Scientist: The target is a DUF985 domain-containing protein from Polynucleobacter, and the binder is a nanobody.

Target sequence: MPNNKTQTQTQTQTQTQIQEIVQRLELLPHPEGGFYREVYRAPLMIDVPTLNGTRPAYTSIYFLLPGNSFSAWHKVASDESWFFHSGCSLTIYMMNALGRLEEHILGPDASFQKMIPANTWFAARTNQPDSYSLVSCAVAPGFEFSDFELGRRQQLLDLFGEEYKAIIADLTRE

Starting nanobody: QVQLVESGGGLVQVGGSLRLSCVVSGSTSRNYIIGWYRQAPGKRREMVADIFGEDITIYAGSVKGRFTISRDNAKKTSYLQMNNVKPEDTGVYYCRLTTLEEYWGQGTQVTVSS

Here is the predicted structure of the unmutated complex.
Amino acid sequence: MPNNKTQTQTQTQTQTQIQEIVQRLELLPHPEGGFYREVYRAPLMIDVPTLNGTRPAYTSIYFLLPGNSFSAWHKVASDESWFFHSGCSLTIYMMNALGRLEEHILGPDASFQKMIPANTWFAARTNQPDSYSLVSCAVAPGFEFSDFELGRRQQLLDLFGEEYKAIIADLTRE
Amino acid sequence: QVQLVESGGGLVQVGGSLRLSCVVSGSTSRNYIIGWYRQAPGKRREMVADIFGEDITIYAGSVKGRFTISRDNAKKTSYLQMNNVKPEDTGVYYCRLTTLEEYWGQGTQVTVSS
């Protein structure tokens, strides 16, 4: 029964693929989870009154999400679009304007992109724990970490109620 | 082998200040997040602060404006300056290092007394 060898070799091969992508794309750990690198920051600066300042017209990143990790619940003050590139499918979980959970799948046999509106709490995880998902994310007006908020478990429970306790607990860093 | 050693915990009066340190030994990655988490009795561990990249910082709402995270990359040391402490800040403070893997220190106790 040499199942342990096959499972160990598959897990090691996935880890090697992740390490190679991280090195090739020069990715950094992200505080929400996963790995990222900013690919573009527009030199055009625009006024954004709601943010009391200026921002690049848009910014974009690579984002790698390993199957044994997740993108924790977070909120960004600008619209953010996700664009699927490779790996397994992933699910974006977002709390809509009515306070209800939406699930959106990106992947090779699903949608290739999804826009998350500004000031929307959202999270993500891959749909296969022994794989990964590689995406790009574009933020317009452009991203600054001052616009980023990482969700806390109790905060999100207070906002959305006990109905969503499990998915809130699953996708928070606390 | 990567090791994280916290120090600087202890007893501090409400409204007082305390500085925690975390020394990282054996690190091999240049790209990392280093942060502080805390655990109060009967509570889950919660994020306090992270520092990463070009010294970008993120704070828990409950400590923003009172705590400051910083680091000295040459000494591989992170600092958490705790000012105007409150009873709610009592707990064990853990240093965390995130690379491709996660590493945790043993923790250092902070007790806020009136």

Where do they meet?

Colleague: Mainly at the target's Leu28 to Pro31 stretch, with Phe35, Phe145 and helix residues Gln19 and Val22. Numbering is sequential along each chain, not an antibody scheme. All structures and binding outcomes here are computed predictions, not measurements.

Scientist: Binder Phe52 contacts target Pro31 and Phe145, and binder Ile56 also meets Phe145. Is the candidate with F52M and I56V, in CDR2, a stronger binder?

Colleague: No, it's predicted to be far weaker, with no reliable placement. Trimming both side chains may leave Phe145 poorly covered.

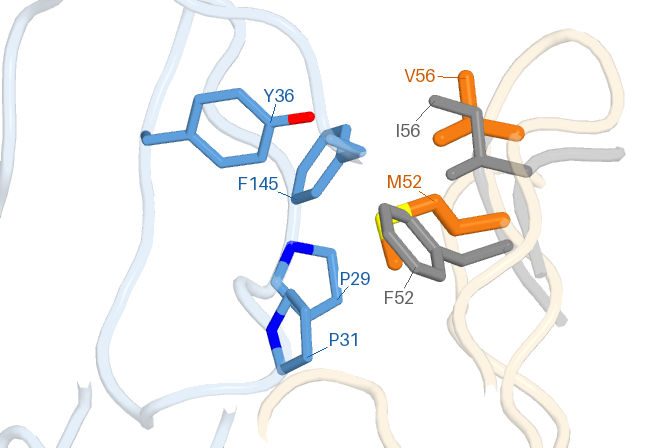
F52M and I56V near target Pro31 and Phe145, with old side chains gray, new ones orange and target residues blue. Throughout, dashed lines are the polar contacts of just the one model drawn; a bond that most other predictions lack is treated as absent in the text.

Scientist: In CDR3, Thr99 grazes target Pro29 and Phe35. True or false: T99V would favor binding.

Colleague: False; it's predicted to disfavor it. Valine grazes the same residues, but binder Leu100 loses target Val22, perhaps through a loop shift.

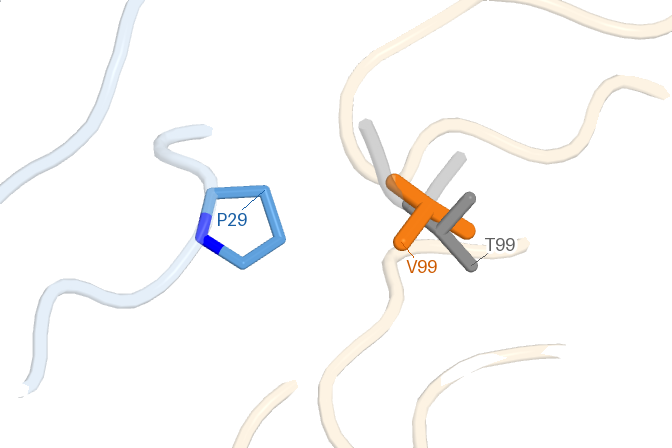
T99V beside target Pro29.

Scientist: In CDR1, Tyr32 only brushes target Pro29. Could Y32G weaken the interaction?

Colleague: Unlikely; it's predicted to strengthen it, and this becomes the running best. Glycine also just brushes Pro29, so contacts don't explain the gain.

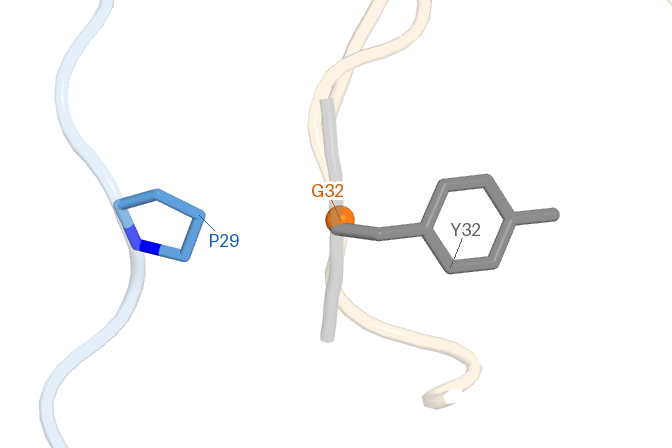
Y32G beside target Pro29.

Scientist: Binder Ser29 has no steady partner, while Ile33 rests on target Pro29, His30 and Pro31. Does S29I with I33L make a stronger binder?

Colleague: Yes, stronger in the prediction, and both changes carry forward. Ile29 finds no steady partner and Leu33 keeps the same ones. Leucine may fit better, but this pair can't assign credit.

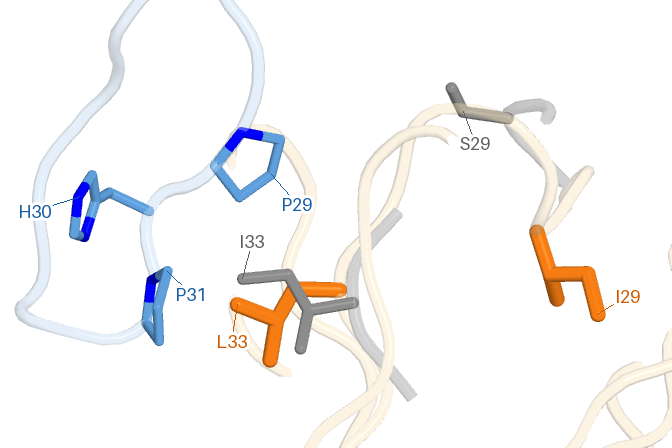
S29I and I33L, with target Pro29, His30 and Pro31.

Scientist: True or false: L33T, replacing the leucine on that target stretch, would favor binding.

Colleague: False; predicted binding falls sharply, and no dependable pose emerges. Threonine is probably too short and polar to cover the prolines.

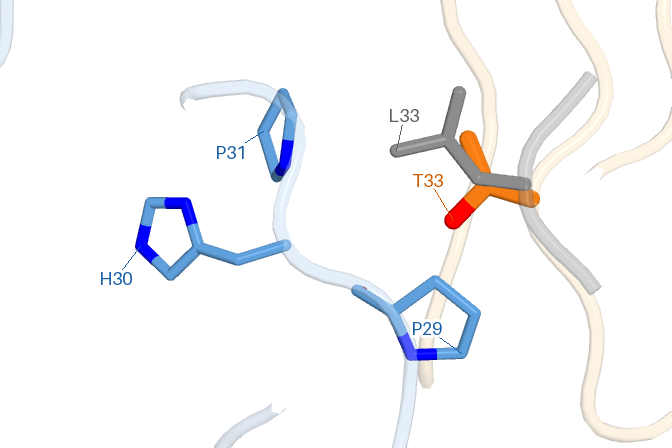
L33T near target Pro29, His30 and Pro31.

Scientist: Binder Leu33 covers that stretch, and Thr98 skims target Pro29. Could L33I with T98N weaken the interaction?

Colleague: Yes, a large loss is predicted. Both positions keep their contacts, but binder Ile58 loses target Phe145 and binder Leu100 loses target Gln19, suggesting the nanobody sits differently.

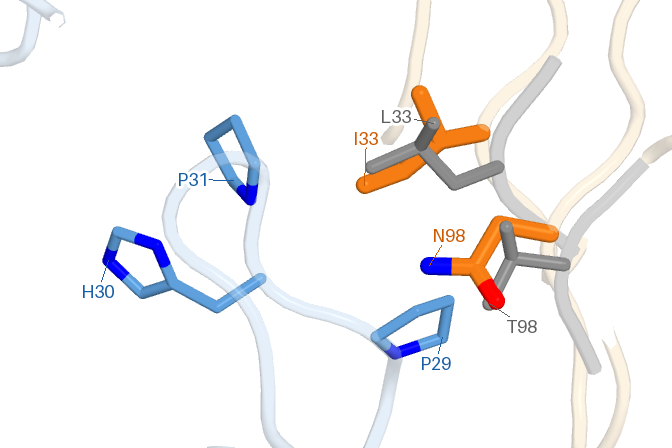
L33I and T98N near target Pro29, His30 and Pro31.

Scientist: Binder Ile56 lies against target Phe145. Is the I56W candidate a stronger binder?

Colleague: No, it's modelled as weaker. Tryptophan still meets Phe145, so contacts give no clear reason; its bulk may fit less neatly.

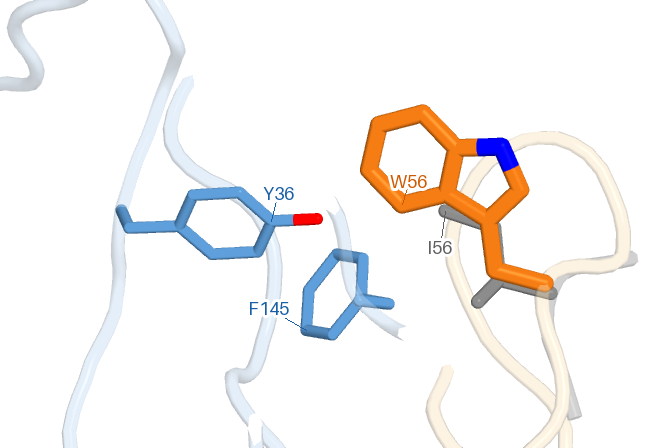
I56W near target Tyr36 and Phe145.

Scientist: Binder Asn31 touches target Leu28, and binder Leu33 spans target Pro29 to Pro31. True or false: N31D with L33R would favor binding.

Colleague: False; the pair is predicted to disfavor it heavily, leaving the pose uncertain. A charge against the proline rings is plausibly costly.

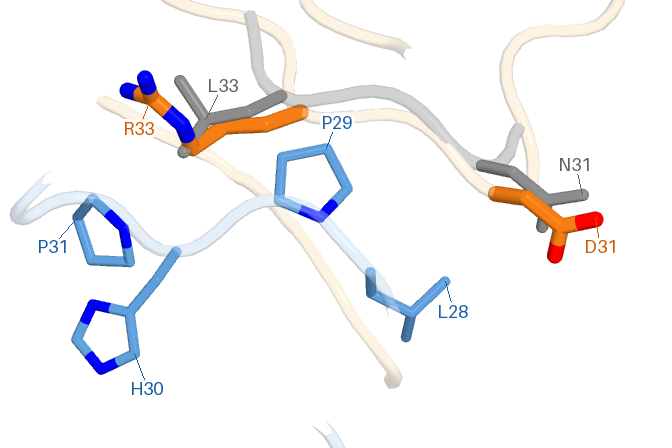
N31D and L33R along target Leu28 to Pro31.

Scientist: Could L33I alone, changing the leucine on target Pro29 to Pro31, weaken the interaction?

Colleague: Yes, it's predicted to. Isoleucine keeps those partners, but binder Ile58 loses target Phe145. Leucine and isoleucine are equal in size, so where the side chain branches seems to matter.

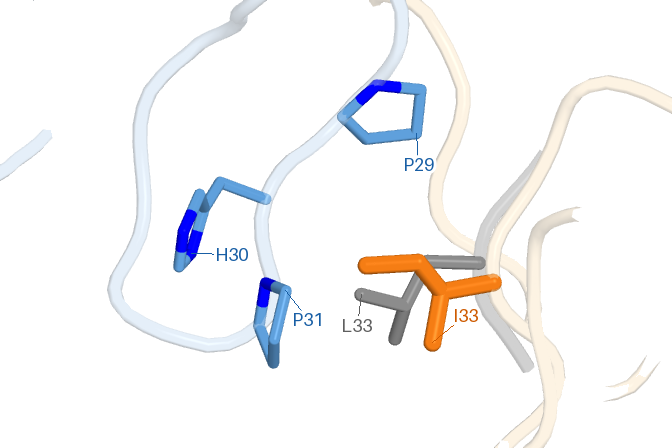
L33I near target Pro29, His30 and Pro31.

Scientist: Binder Gly32 brushes target Pro29, part of the stretch under binder Leu33. Does G32L with L33N make a stronger binder?

Colleague: No, a far weaker one is predicted. Binder Leu32, Asn33 and Thr98 all press on Pro29, but position 33 loses His30 and Pro31. Extra contact with one proline apparently can't replace covering both.

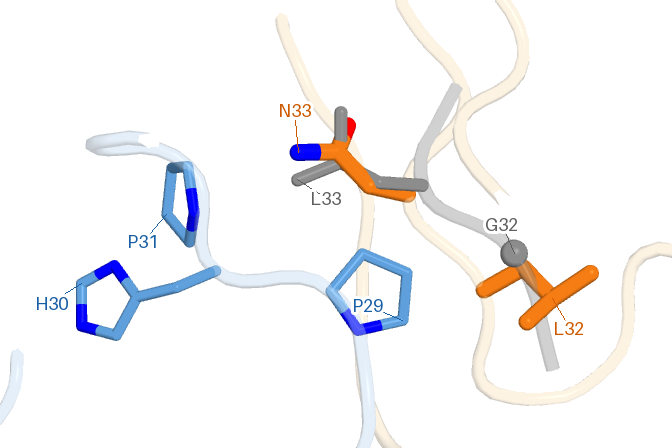
G32L and L33N near target Pro29, His30 and Pro31.

Scientist: Binder Phe52 and Ile56 share target Phe145, with Phe52 also on Pro31. True or false: F52V with I56L would favor binding.

Colleague: False; computed binding is much weaker. Leu56 keeps Phe145, but Val52 trades it for target Leu28, and binder Leu100 loses target Val22. Valine may be too small to bridge Pro31 and Phe145.

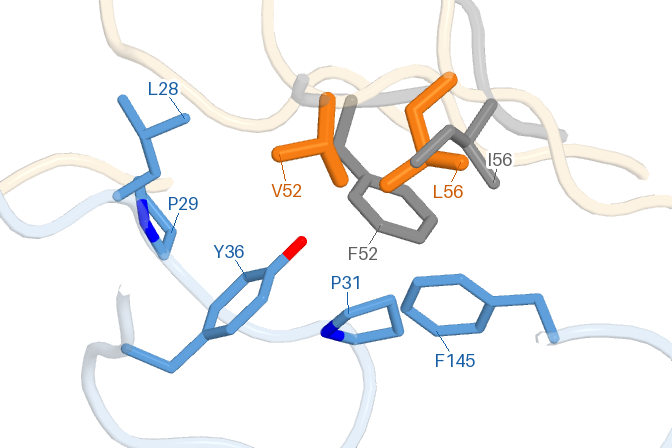
F52V and I56L near target Leu28, Pro31 and Phe145.

Scientist: Binder Leu100 nestles against target Gln19, Val22 and Phe35. Could L100N weaken the interaction?

Colleague: Yes, severely, by the prediction. Asparagine loses Val22 and hardly reaches the others. A polar amide probably suits this largely greasy patch poorly.

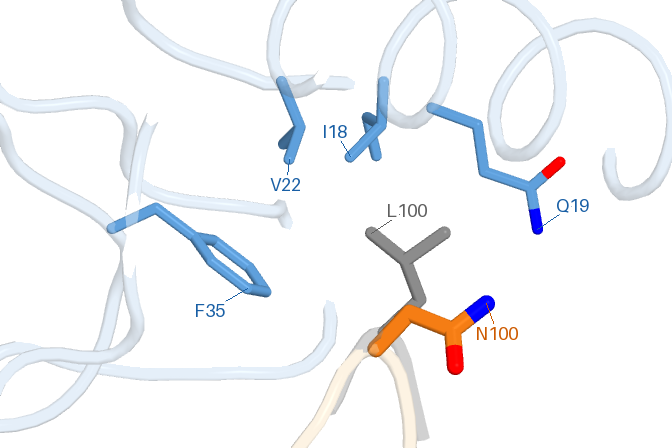
L100N near target Gln19, Val22 and Phe35.

Scientist: Binder Phe52 bridges target Pro31 and Phe145. Is the F52L candidate a stronger binder?

Colleague: No, it's predicted to be far weaker. Leucine leaves both for target Tyr36, and binder Leu33 loses target His30. Being hydrophobic seems insufficient without the broad ring.

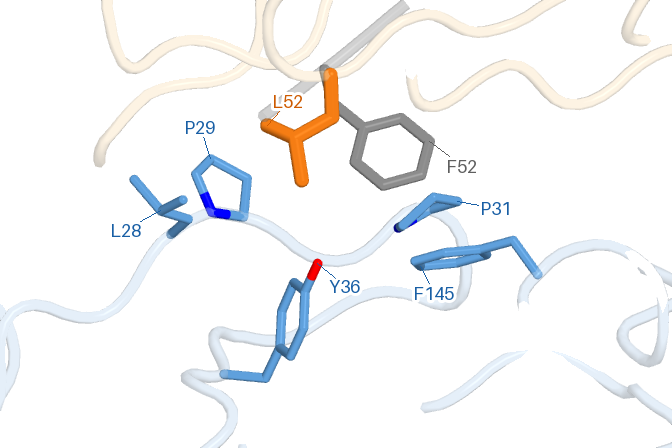
F52L near target Pro31, Tyr36 and Phe145.

Scientist: Binder Asn31 leans on target Leu28. True or false: N31D alone would favor binding.

Colleague: False; predicted binding is about the same, so Asn31 stays. The similarly shaped aspartate keeps Leu28, which points to arginine as the problem in the earlier pairing with L33R.

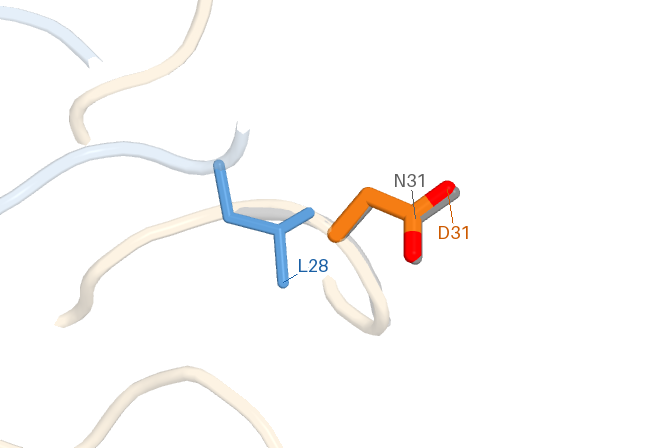
N31D beside target Leu28.

Scientist: Binder Thr98 skims target Pro29. Could T98V weaken the interaction?

Colleague: Unlikely; it's expected to strengthen it, and Val98 joins the running best. It sits squarely against Pro29, probably because swapping a hydroxyl for a methyl suits the nonpolar ring.

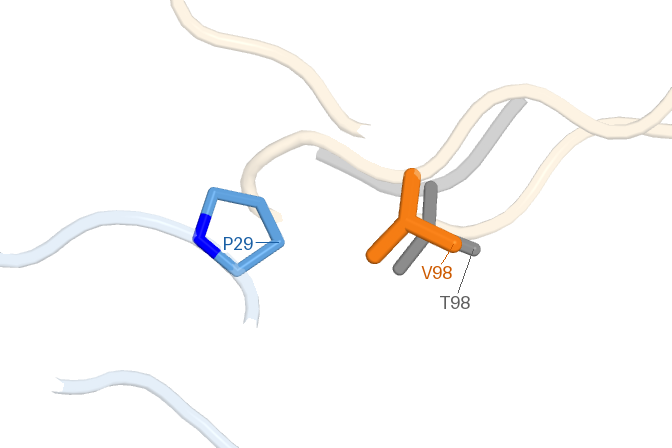
T98V beside target Pro29.

Scientist: Binder Gly32 brushes target Pro29, and binder Asp50 grazes target Pro31 and Leu150. Does G32F with D50W make a stronger binder?

Colleague: No, it's predicted to be far weaker, with no trustworthy pose. Either large ring, or both, may crowd the interface.

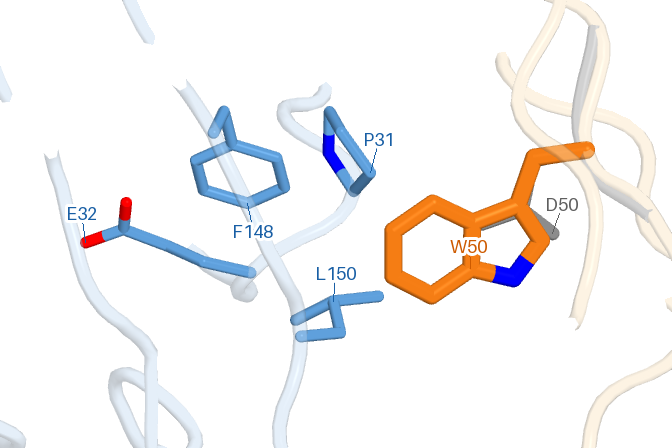
D50W, laid onto the earlier design's pose, near target Pro31, Phe148 and Leu150.

Scientist: Binder Leu33 now rests on target Pro29 and Pro31. True or false: L33E would favor binding.

Colleague: False; predicted binding drops steeply, and the placement is unresolved. Burying a carboxylate against prolines likely strips away its water with little in return.

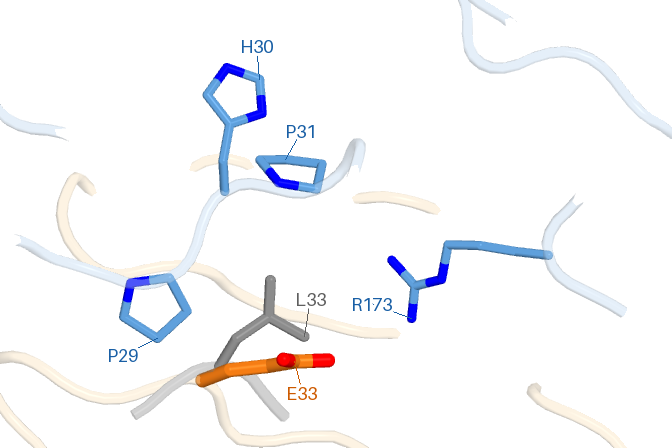
L33E near target Pro29, Pro31 and Arg173.

Scientist: Binder Phe52 meets target Pro31 and Phe145, while binder Tyr103 has no steady partner. Could F52I with Y103H weaken the interaction?

Colleague: Yes, greatly, as modelled. Ile52 keeps both partners and adds target Leu28, but binder Ile58 and Arg44 lose their packing against target Pro31 and Arg153, respectively. Losing the ring may shift the nanobody, though Y103H could contribute.

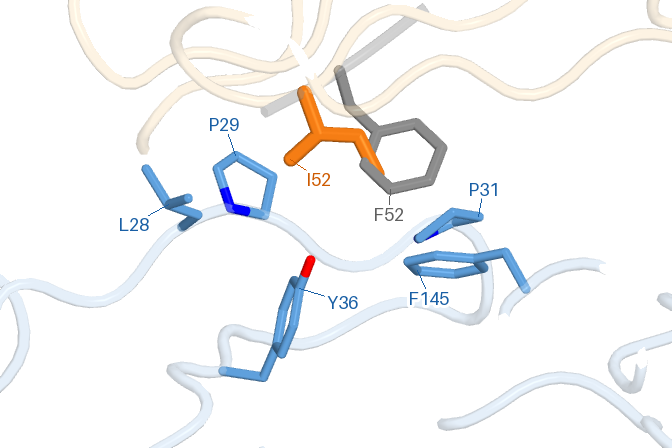
F52I near target Leu28, Pro31 and Phe145.

Scientist: Which design is best overall?

Colleague: The one carrying S29I, Y32G, I33L and T98V. Its modelled interface is confident, and it's predicted to bind far better than the start.

Final sequence: QVQLVESGGGLVQVGGSLRLSCVVSGSTIRNGLIGWYRQAPGKRREMVADIFGEDITIYAGSVKGRFTISRDNAKKTSYLQMNNVKPEDTGVYYCRLVTLEEYWGQGTQVTVSS

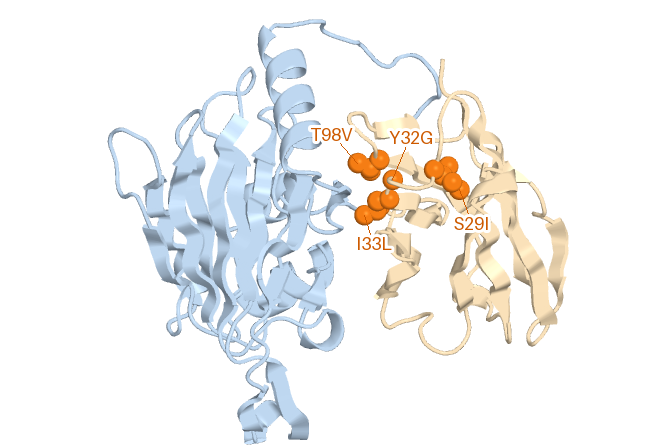
The final complex, with the target pale blue, the binder pale orange and side chains that differ from the start as orange spheres.

Scientist: What does this target want from a binder?

Colleague: The predictions favor closely fitted nonpolar side chains. Binder Leu33 covers target Pro29 and Pro31, with binder Val98 also on Pro29. Binder Phe52 bridges target Pro31 and Phe145, supported by a medium-sized Ile56, and binder Leu100 covers target Gln19, Val22 and Phe35.

On the binder, they also prefer glycine to tyrosine at 32 and threonine to valine at 99, while 31 accepts asparagine or aspartate; Ile29's own contribution is unknown. They disfavor polar, charged or beta-branched residues at 33, losing the ring at 52, tryptophan at 56 and asparagine at 100.